Side-chain replacements at the interface of a minibinder with a bacterial thioredoxin

The starting design is a minibinder of 64 residues that rests its third and fourth helices and its C-terminal end against thioredoxin from Lentisphaerae bacterium ADurb.Bin242. All structures and binding outcomes described here are computed predictions, and none has been measured in an experiment.

Target sequence: MSLQNKITVIKFTRKNCGPCRTLEWILEGIENSLPGVEFIHFDAEENPEKTEKYEVRSVPLILIESNGEVLRHLSGIISREKLLRTIGEVISESGT

Starting design: QRKVTYEEFEKMFGEKDAKEMVRLMEESLERAFEFGEKLAKEKGGEKYRETAKKFFNSYLDKNQ

Predicted starting complex, target first:
Amino acid sequence: MSLQNKITVIKFTRKNCGPCRTLEWILEGIENSLPGVEFIHFDAEENPEKTEKYEVRSVPLILIESNGEVLRHLSGIISREKLLRTIGEVISESGT
Amino acid sequence: QRKVTYEEFEKMFGEKDAKEMVRLMEESLERAFEFGEKLAKEKGGEKYRETAKKFFNSYLDKNQ
């Protein structure tokens, strides 16, 4: 059996975070555009172990992993298209 | 998903509000988001919310 690349998009937010709410609005429904990509959301205050593991310094933060390795960090408010392009870059890099 | 142009946004929300939205997006994305929410709420209806969101995304993407 061959191992296949697993792409995971991890989003960190916190409560009472205006920019986090803005980003959630921008990205609403994005999972439907990428059915083969896993999306995970952590509240940084409720998940201190994850926050420490991923060295989260500020929120919102998006990390893109391939097979458990973080390949991209996207901080702050980003466009839907920038996230899609960045995920595509990770997929391409992982397929080689 | 279809992008919303400045002209389409301006047609739905008016020239004054469209210019203010762009000004705010250049100053503070959070304030621009809040302004867009306010505009969509004042107009009512899902189509205004969707148009504001799509315009916000289109403008943001062009500048990133």

On the binder's third helix, Leu29 lies against target Ile77, while Glu30, Phe33 and Glu37 meet the helical stretch of the target from Gly18 to Trp25. On the fourth helix, Lys53 and Phe56 sit by target Trp25, Asn57 hydrogen bonds to the backbone of target Arg80, and Leu60 and Asp61 meet the loop around target Ser79 and the helix after it. The binder's terminal Gln64 hydrogen bonds to that loop. Each mutant is made from, and compared with, the best design so far, called the reference.

The first mutant has tyrosine in place of binder Phe33, which packs against target Arg21, Thr22 and Trp25. Following this replacement, the target is predicted to be bound about as well as by the reference, and phenylalanine stays. Tyrosine keeps Thr22 and Trp25 but loses Arg21, and its hydroxyl finds no steady partner on the target.

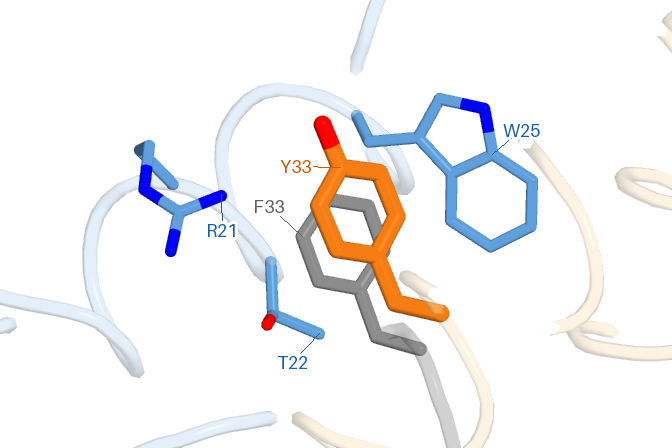
Tyrosine (orange) in place of binder Phe33 (gray), with target Arg21, Thr22 and Trp25 in blue. Throughout, dashed lines are the polar contacts of just the one model drawn; some don't hold up in repeat predictions, and the text doesn't count them.

Consider aspartate in place of binder Glu37, which forms a salt bridge with target Arg21. The replacement tends to leave predicted binding alone and is not kept. The shorter acid makes no lasting contact with the target, suggesting that this salt bridge contributes little.

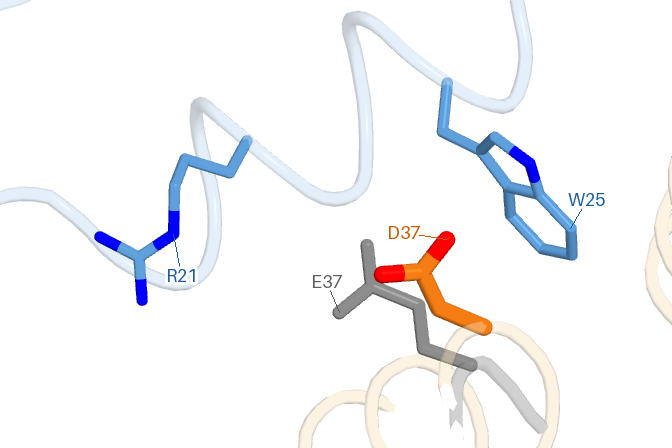
Aspartate in place of binder Glu37, with target Arg21 and Trp25.

Binder Phe56 lies against target Thr22, Trp25 and Ile26. Taken on its own, tryptophan in place of Phe56 appears to disfavor binding in the prediction, so the reference stands. The mutant cannot be placed reliably on the target. One possibility is that the double ring is too bulky for this space.

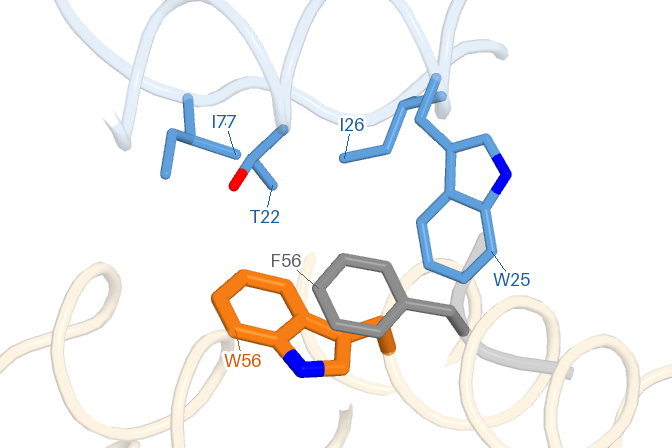
Tryptophan in place of binder Phe56, with target Thr22, Trp25, Ile26 and Ile77.

The next mutant combines tryptophan in place of binder Lys53, asparagine in place of Leu60 and lysine in place of Asp61. Lys53 touches target Trp25 and pairs with Glu28, and Leu60 rests on target Ile78 and Ser79. Asp61 hydrogen bonds to target Ser79, touches Glu81 and pairs with Arg85. The combination weakens predicted affinity and is dropped. No dependable bound structure emerges, and although both salt bridges and a hydrophobic contact are put at risk, no single replacement can be blamed.

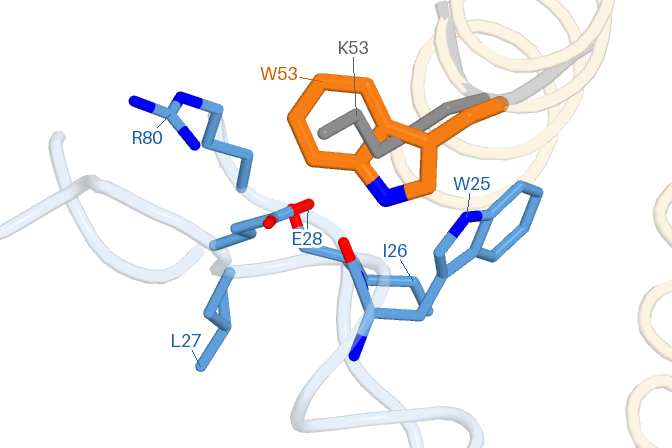
Tryptophan in place of binder Lys53, overlaid on the reference pose, with target Trp25, Ile26, Glu28 and Arg80.

Tryptophan in place of binder Lys53, the neighbor of target Trp25 and Glu28, is then tried alone. The likely effect is that modelled binding gets weaker, and the reference is retained. The pose is again uncertain. A broad, rigid ring may fit poorly where a flexible, positively charged chain sat.

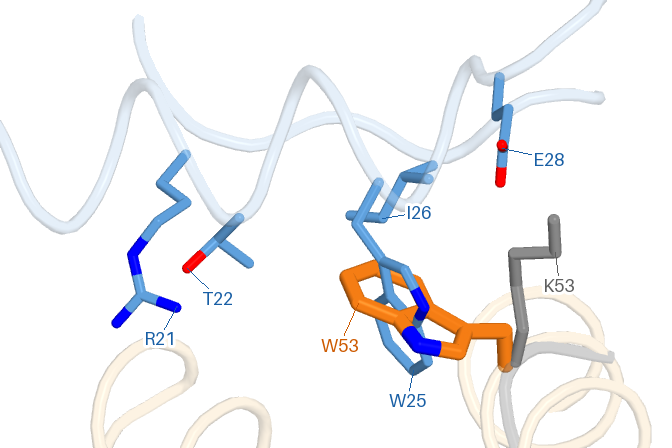
Tryptophan alone in place of binder Lys53, overlaid on the reference pose, with target Arg21, Thr22, Trp25, Ile26 and Glu28.

Glutamate in place of binder Lys3 reverses a charge in a loop position that has no steady contact with the target. It leaves the computed interaction much as it was and is not carried forward. Glutamate also stays clear of the target, which probably explains the indifference.

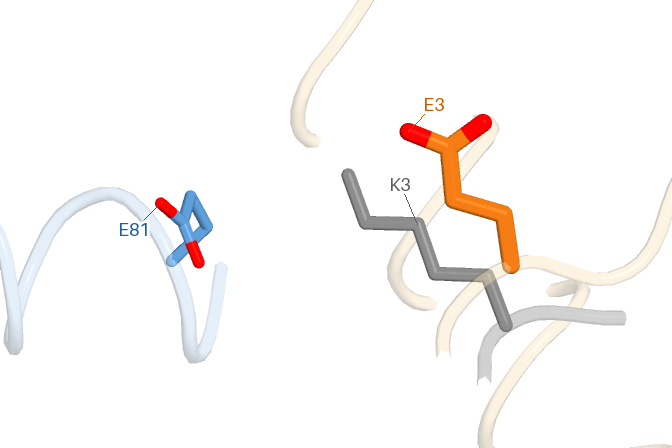
Glutamate in place of binder Lys3, with target Glu81.

Another mutant has tryptophan in place of binder Leu29, methionine in place of Ala52 and glutamate in place of Asp61. Leu29 touches target Ile77, Ala52 only grazes target Trp25, and Asp61 engages target Ser79, Glu81 and Arg85. Following these replacements, the target is expected to be bound worse than by the reference, and none is kept. Each enlarges a side chain, so crowding is plausible, but there is no trustworthy pose in which to locate it.

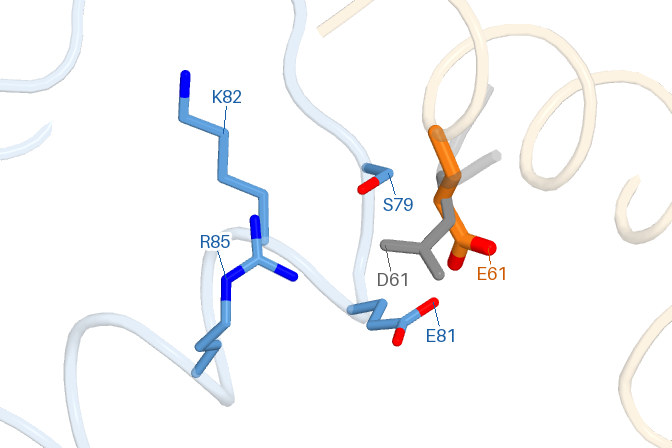
Glutamate in place of binder Asp61, with target Ser79, Glu81, Lys82 and Arg85.

Consider next threonine in place of binder Leu29, tyrosine in place of Phe33 and arginine in place of Leu60. The leucines cover the target loop from Ile77 to Ser79, and Phe33 meets target Arg21, Thr22 and Trp25. This set tends to worsen predicted binding and is set aside. Its contacts cannot be assigned with confidence. Since Tyr33 alone is neutral, suspicion falls on the polar side chains introduced opposite the target's isoleucines.

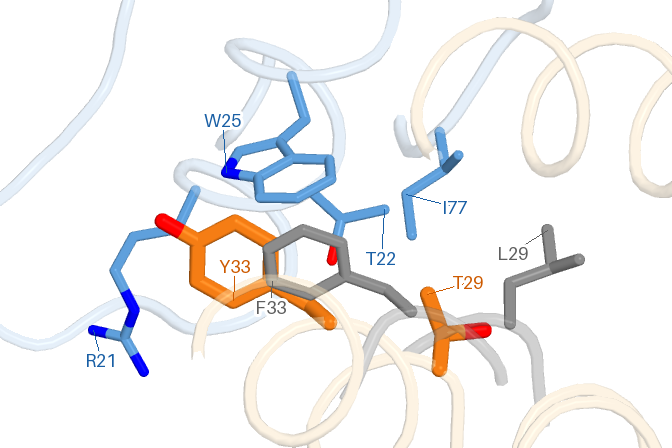
Tyrosine in place of binder Phe33 and threonine in place of Leu29, with target Arg21, Thr22, Trp25 and Ile77.

Isoleucine in place of binder Phe56 removes the ring that touches target Thr22, Trp25 and Ile26. By itself it appears neutral for predicted binding, and the reference is unchanged. Isoleucine reaches only Trp25, while binder Glu37 gains a hydrogen bond to that same residue. An aromatic ring thus seems dispensable here.

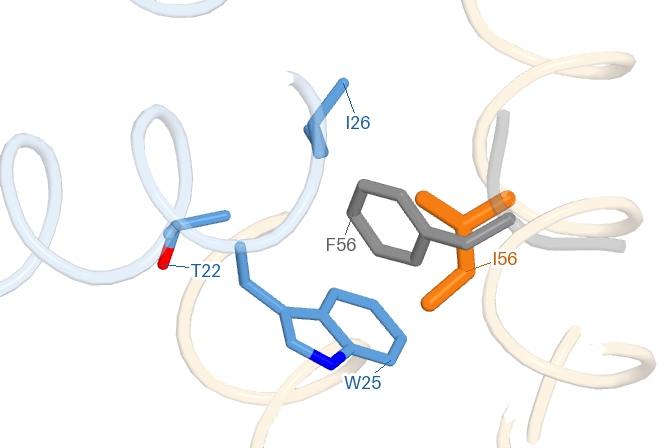
Isoleucine in place of binder Phe56, with target Thr22, Trp25 and Ile26.

Arginine in place of binder Lys53 alters the residue that lies on target Trp25 and pairs with Glu28. It improves predicted affinity, and the mutant becomes the reference. Arginine stays on Trp25, and binder Ala52 now packs there too. However, the salt bridge is lost, the positive charge lies near target Arg80, and binder Gln64 leaves target Lys82. Better packing around Trp25 may outweigh these costs, though the contacts do not fully explain the gain.

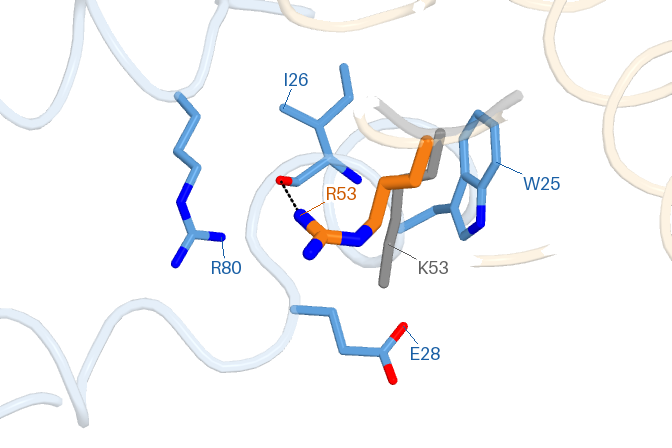
Arginine in place of binder Lys53, with target Trp25, Ile26, Glu28 and Arg80.

On this background comes arginine in place of binder Phe33, whose ring contacts target Arg21, Thr22 and Trp25. The predicted effect is that binding gets far stronger, and Arg33 joins Arg53 in the reference. Arginine preserves the packing and adds a hydrogen bond to Thr22. Elsewhere, binder Glu37 settles against target Trp25, binder Asn57 bonds to the backbone of target Arg80, and binder Asp61 packs against target Ser79, while binder Ala52 leaves Trp25 and Gln64 loses a hydrogen bond to Ser79. Arginine probably suits the site because its long stem packs as the ring did and its tip can bond to the threonine.

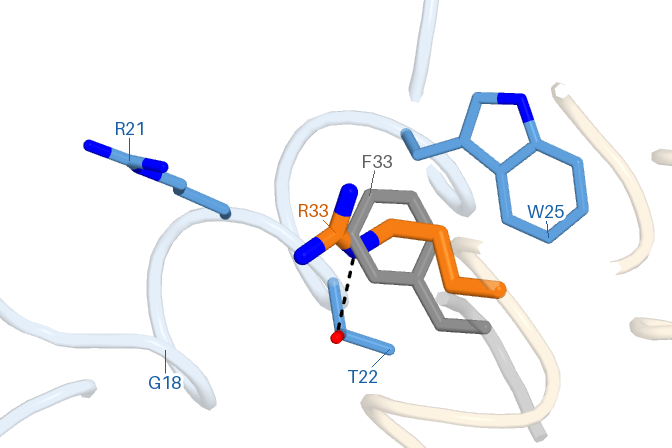
Arginine in place of binder Phe33, with target Gly18, Arg21, Thr22 and Trp25.

Asparagine in place of binder Asp61 neutralizes the residue that bonds to target Ser79, touches Glu81 and pairs with Arg85. The essential result is that it greatly weakens the computed interaction, so aspartate stays. No reliable pose is found. Because the two side chains are nearly the same size, the lost negative charge opposite Arg85 is the likeliest cause.

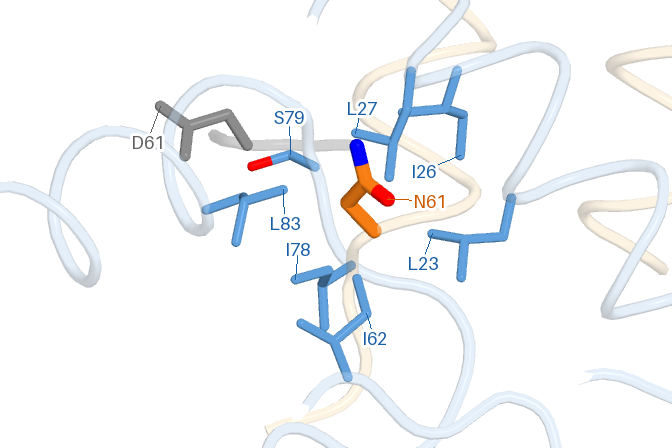
Asparagine in place of binder Asp61, overlaid on the reference pose, with target residues including Ile26, Ile78, Ser79 and Leu83.

Tyrosine in place of binder Phe56 adds a hydroxyl to the ring beside target Thr22, Trp25 and Ile26. With it, the target is predicted to be bound about as well as by the reference, which is retained. Tyrosine has the same partners, so the site seems to accommodate this small addition without profiting from it.

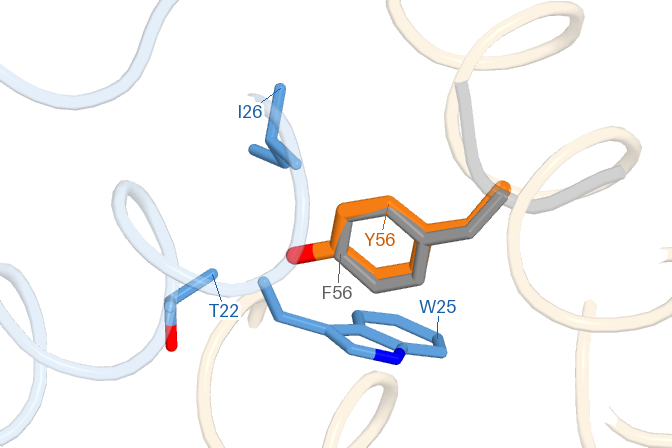
Tyrosine in place of binder Phe56, with target Thr22, Trp25 and Ile26.

Consider now proline in place of binder Leu29, threonine in place of Glu30 and methionine in place of Phe56. In the reference, Leu29 touches target Ile77, Glu30 touches target Gly18, and Phe56 touches target Thr22, Trp25 and Ile26. The set tends to improve predicted binding, and all three replacements enter the reference. Proline keeps Ile77, threonine keeps Gly18 and adds a hydrogen bond to Thr22, and methionine contacts only Trp25. Binder Arg49 and Ala52 also close on Trp25 and binder Leu60 reaches Ile26, while binder Asp61 loses its packing against target Ser79. The new hydrogen bond and fuller cover of Trp25 may both help, but the credit cannot be divided.

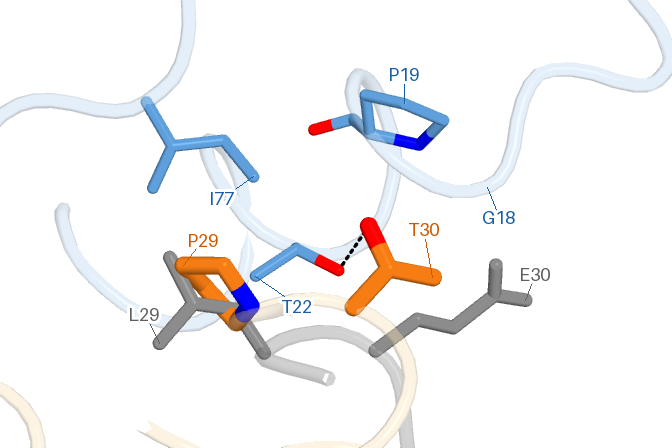
Threonine in place of binder Glu30 and proline in place of Leu29, with target Gly18, Pro19, Thr22 and Ile77.

Binder Met56 now rests on target Trp25. Taken alone, histidine in place of Met56 appears to disfavor predicted binding strongly, and methionine remains. The bound arrangement is too uncertain to read. Since phenylalanine, tyrosine and isoleucine are tolerated in earlier backgrounds, the trouble is probably a polar ring facing the hydrophobic surface of target Trp25 and Ile26.

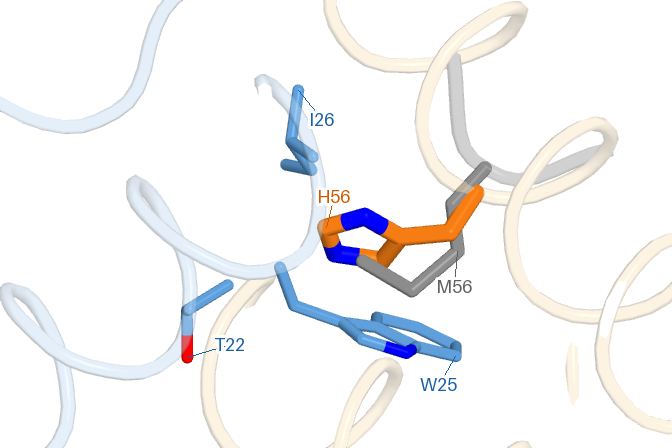
Histidine in place of binder Met56, overlaid on the reference pose, with target Thr22, Trp25 and Ile26.

Leucine in place of binder Thr30 changes a residue that touches target Gly18 and hydrogen bonds to Thr22. It sharply lowers predicted affinity and is not kept. Leucine lies against target Gly18 and Pro19 without the hydrogen bond, while binder Arg33 parts from target Arg21 and binder Arg49 from target Trp25. A small hydrogen-bonding side chain seems to serve better here than hydrophobic bulk.

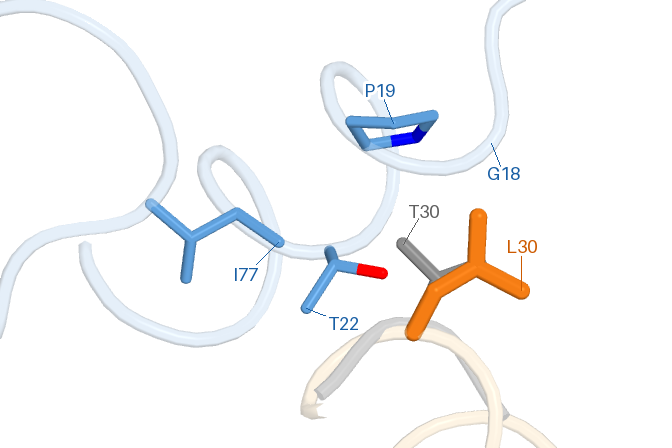
Leucine in place of binder Thr30, with target Gly18, Pro19, Thr22 and Ile77.

Binder Arg49 lies along target Trp25 and forms a salt bridge with Glu28. The likely effect of leucine in place of Arg49 is that modelled binding gets far weaker, so arginine stays. Leucine still touches Trp25 but cannot pair with Glu28. Binder Met56 gains target Ile26, but binder Glu37 leaves Trp25 and binder Asp61 loses its hydrogen bond to target Ser79. The salt bridge may therefore help to position the whole fourth helix.

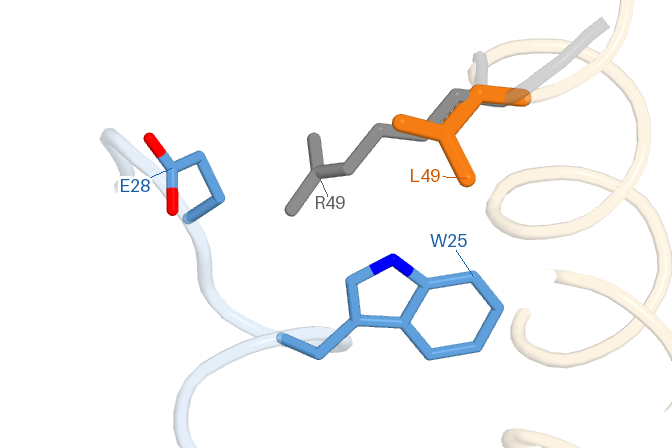
Leucine in place of binder Arg49, with target Trp25 and Glu28.

Isoleucine in place of binder Leu60 moves the branch point of a side chain touching target Ile26 and Ser79. It leaves the predicted interaction essentially alone, and leucine is retained. Isoleucine keeps both partners and adds target Ile78. Binder Met56 gains target Thr22 and Ile26, binder Asn57 trades a bond to the backbone of Ile26 for packing against Ser79, and binder Arg49 no longer lies on target Trp25. These gains and losses plausibly cancel.

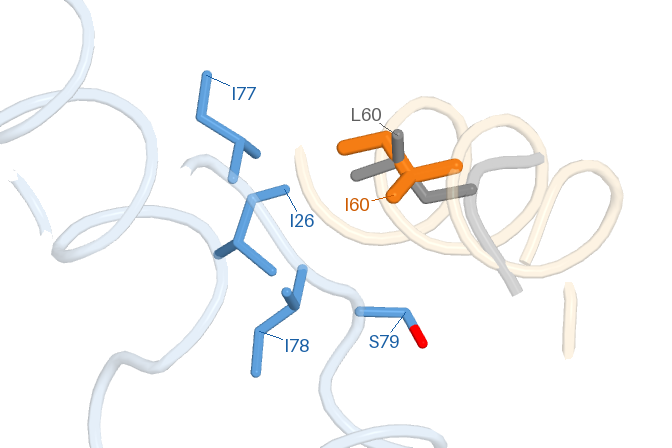
Isoleucine in place of binder Leu60, with target Ile26, Ile77, Ile78 and Ser79.

The best design overall differs from the start by carrying Pro29, Thr30, Arg33, Arg53 and Met56. It is predicted to bind far better than the starting design, and its interface is modelled with confidence.

Final design: QRKVTYEEFEKMFGEKDAKEMVRLMEESPTRAREFGEKLAKEKGGEKYRETARKFMNSYLDKNQ

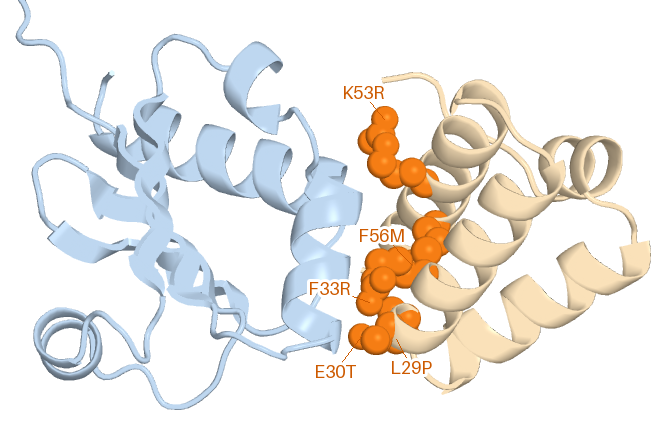
The final complex, with the target pale blue, the binder pale orange and the side chains that differ from the start as orange spheres.

The predictions favor a binder that offers hydrogen bonds to target Thr22 and surrounds target Trp25. At Thr22 this means a small polar threonine at binder position 30 and an arginine at 33 that both packs and bonds. Around Trp25, which binder Arg33, Glu37, Arg49, Ala52, Arg53 and Met56 all touch, they favor arginine at 53 and a largely hydrophobic side chain of moderate size at 56. Charge appears to matter most at binder positions 49 and 61, with arginine facing target Glu28 and aspartate facing target Arg85. Along the target loop from Ile77 to Ser79, leucine or isoleucine serves at 60, and proline at 29 preserves the contact, although it is tried only in combination. Binder Asn57 and Gln64 bond to the target backbone, but their contribution is untested. The predictions argue against tryptophan at 53 or 56, histidine at 56, leucine at 30, and removing the charge at 49 or 61, and, less certainly, against polar side chains at 29 and 60.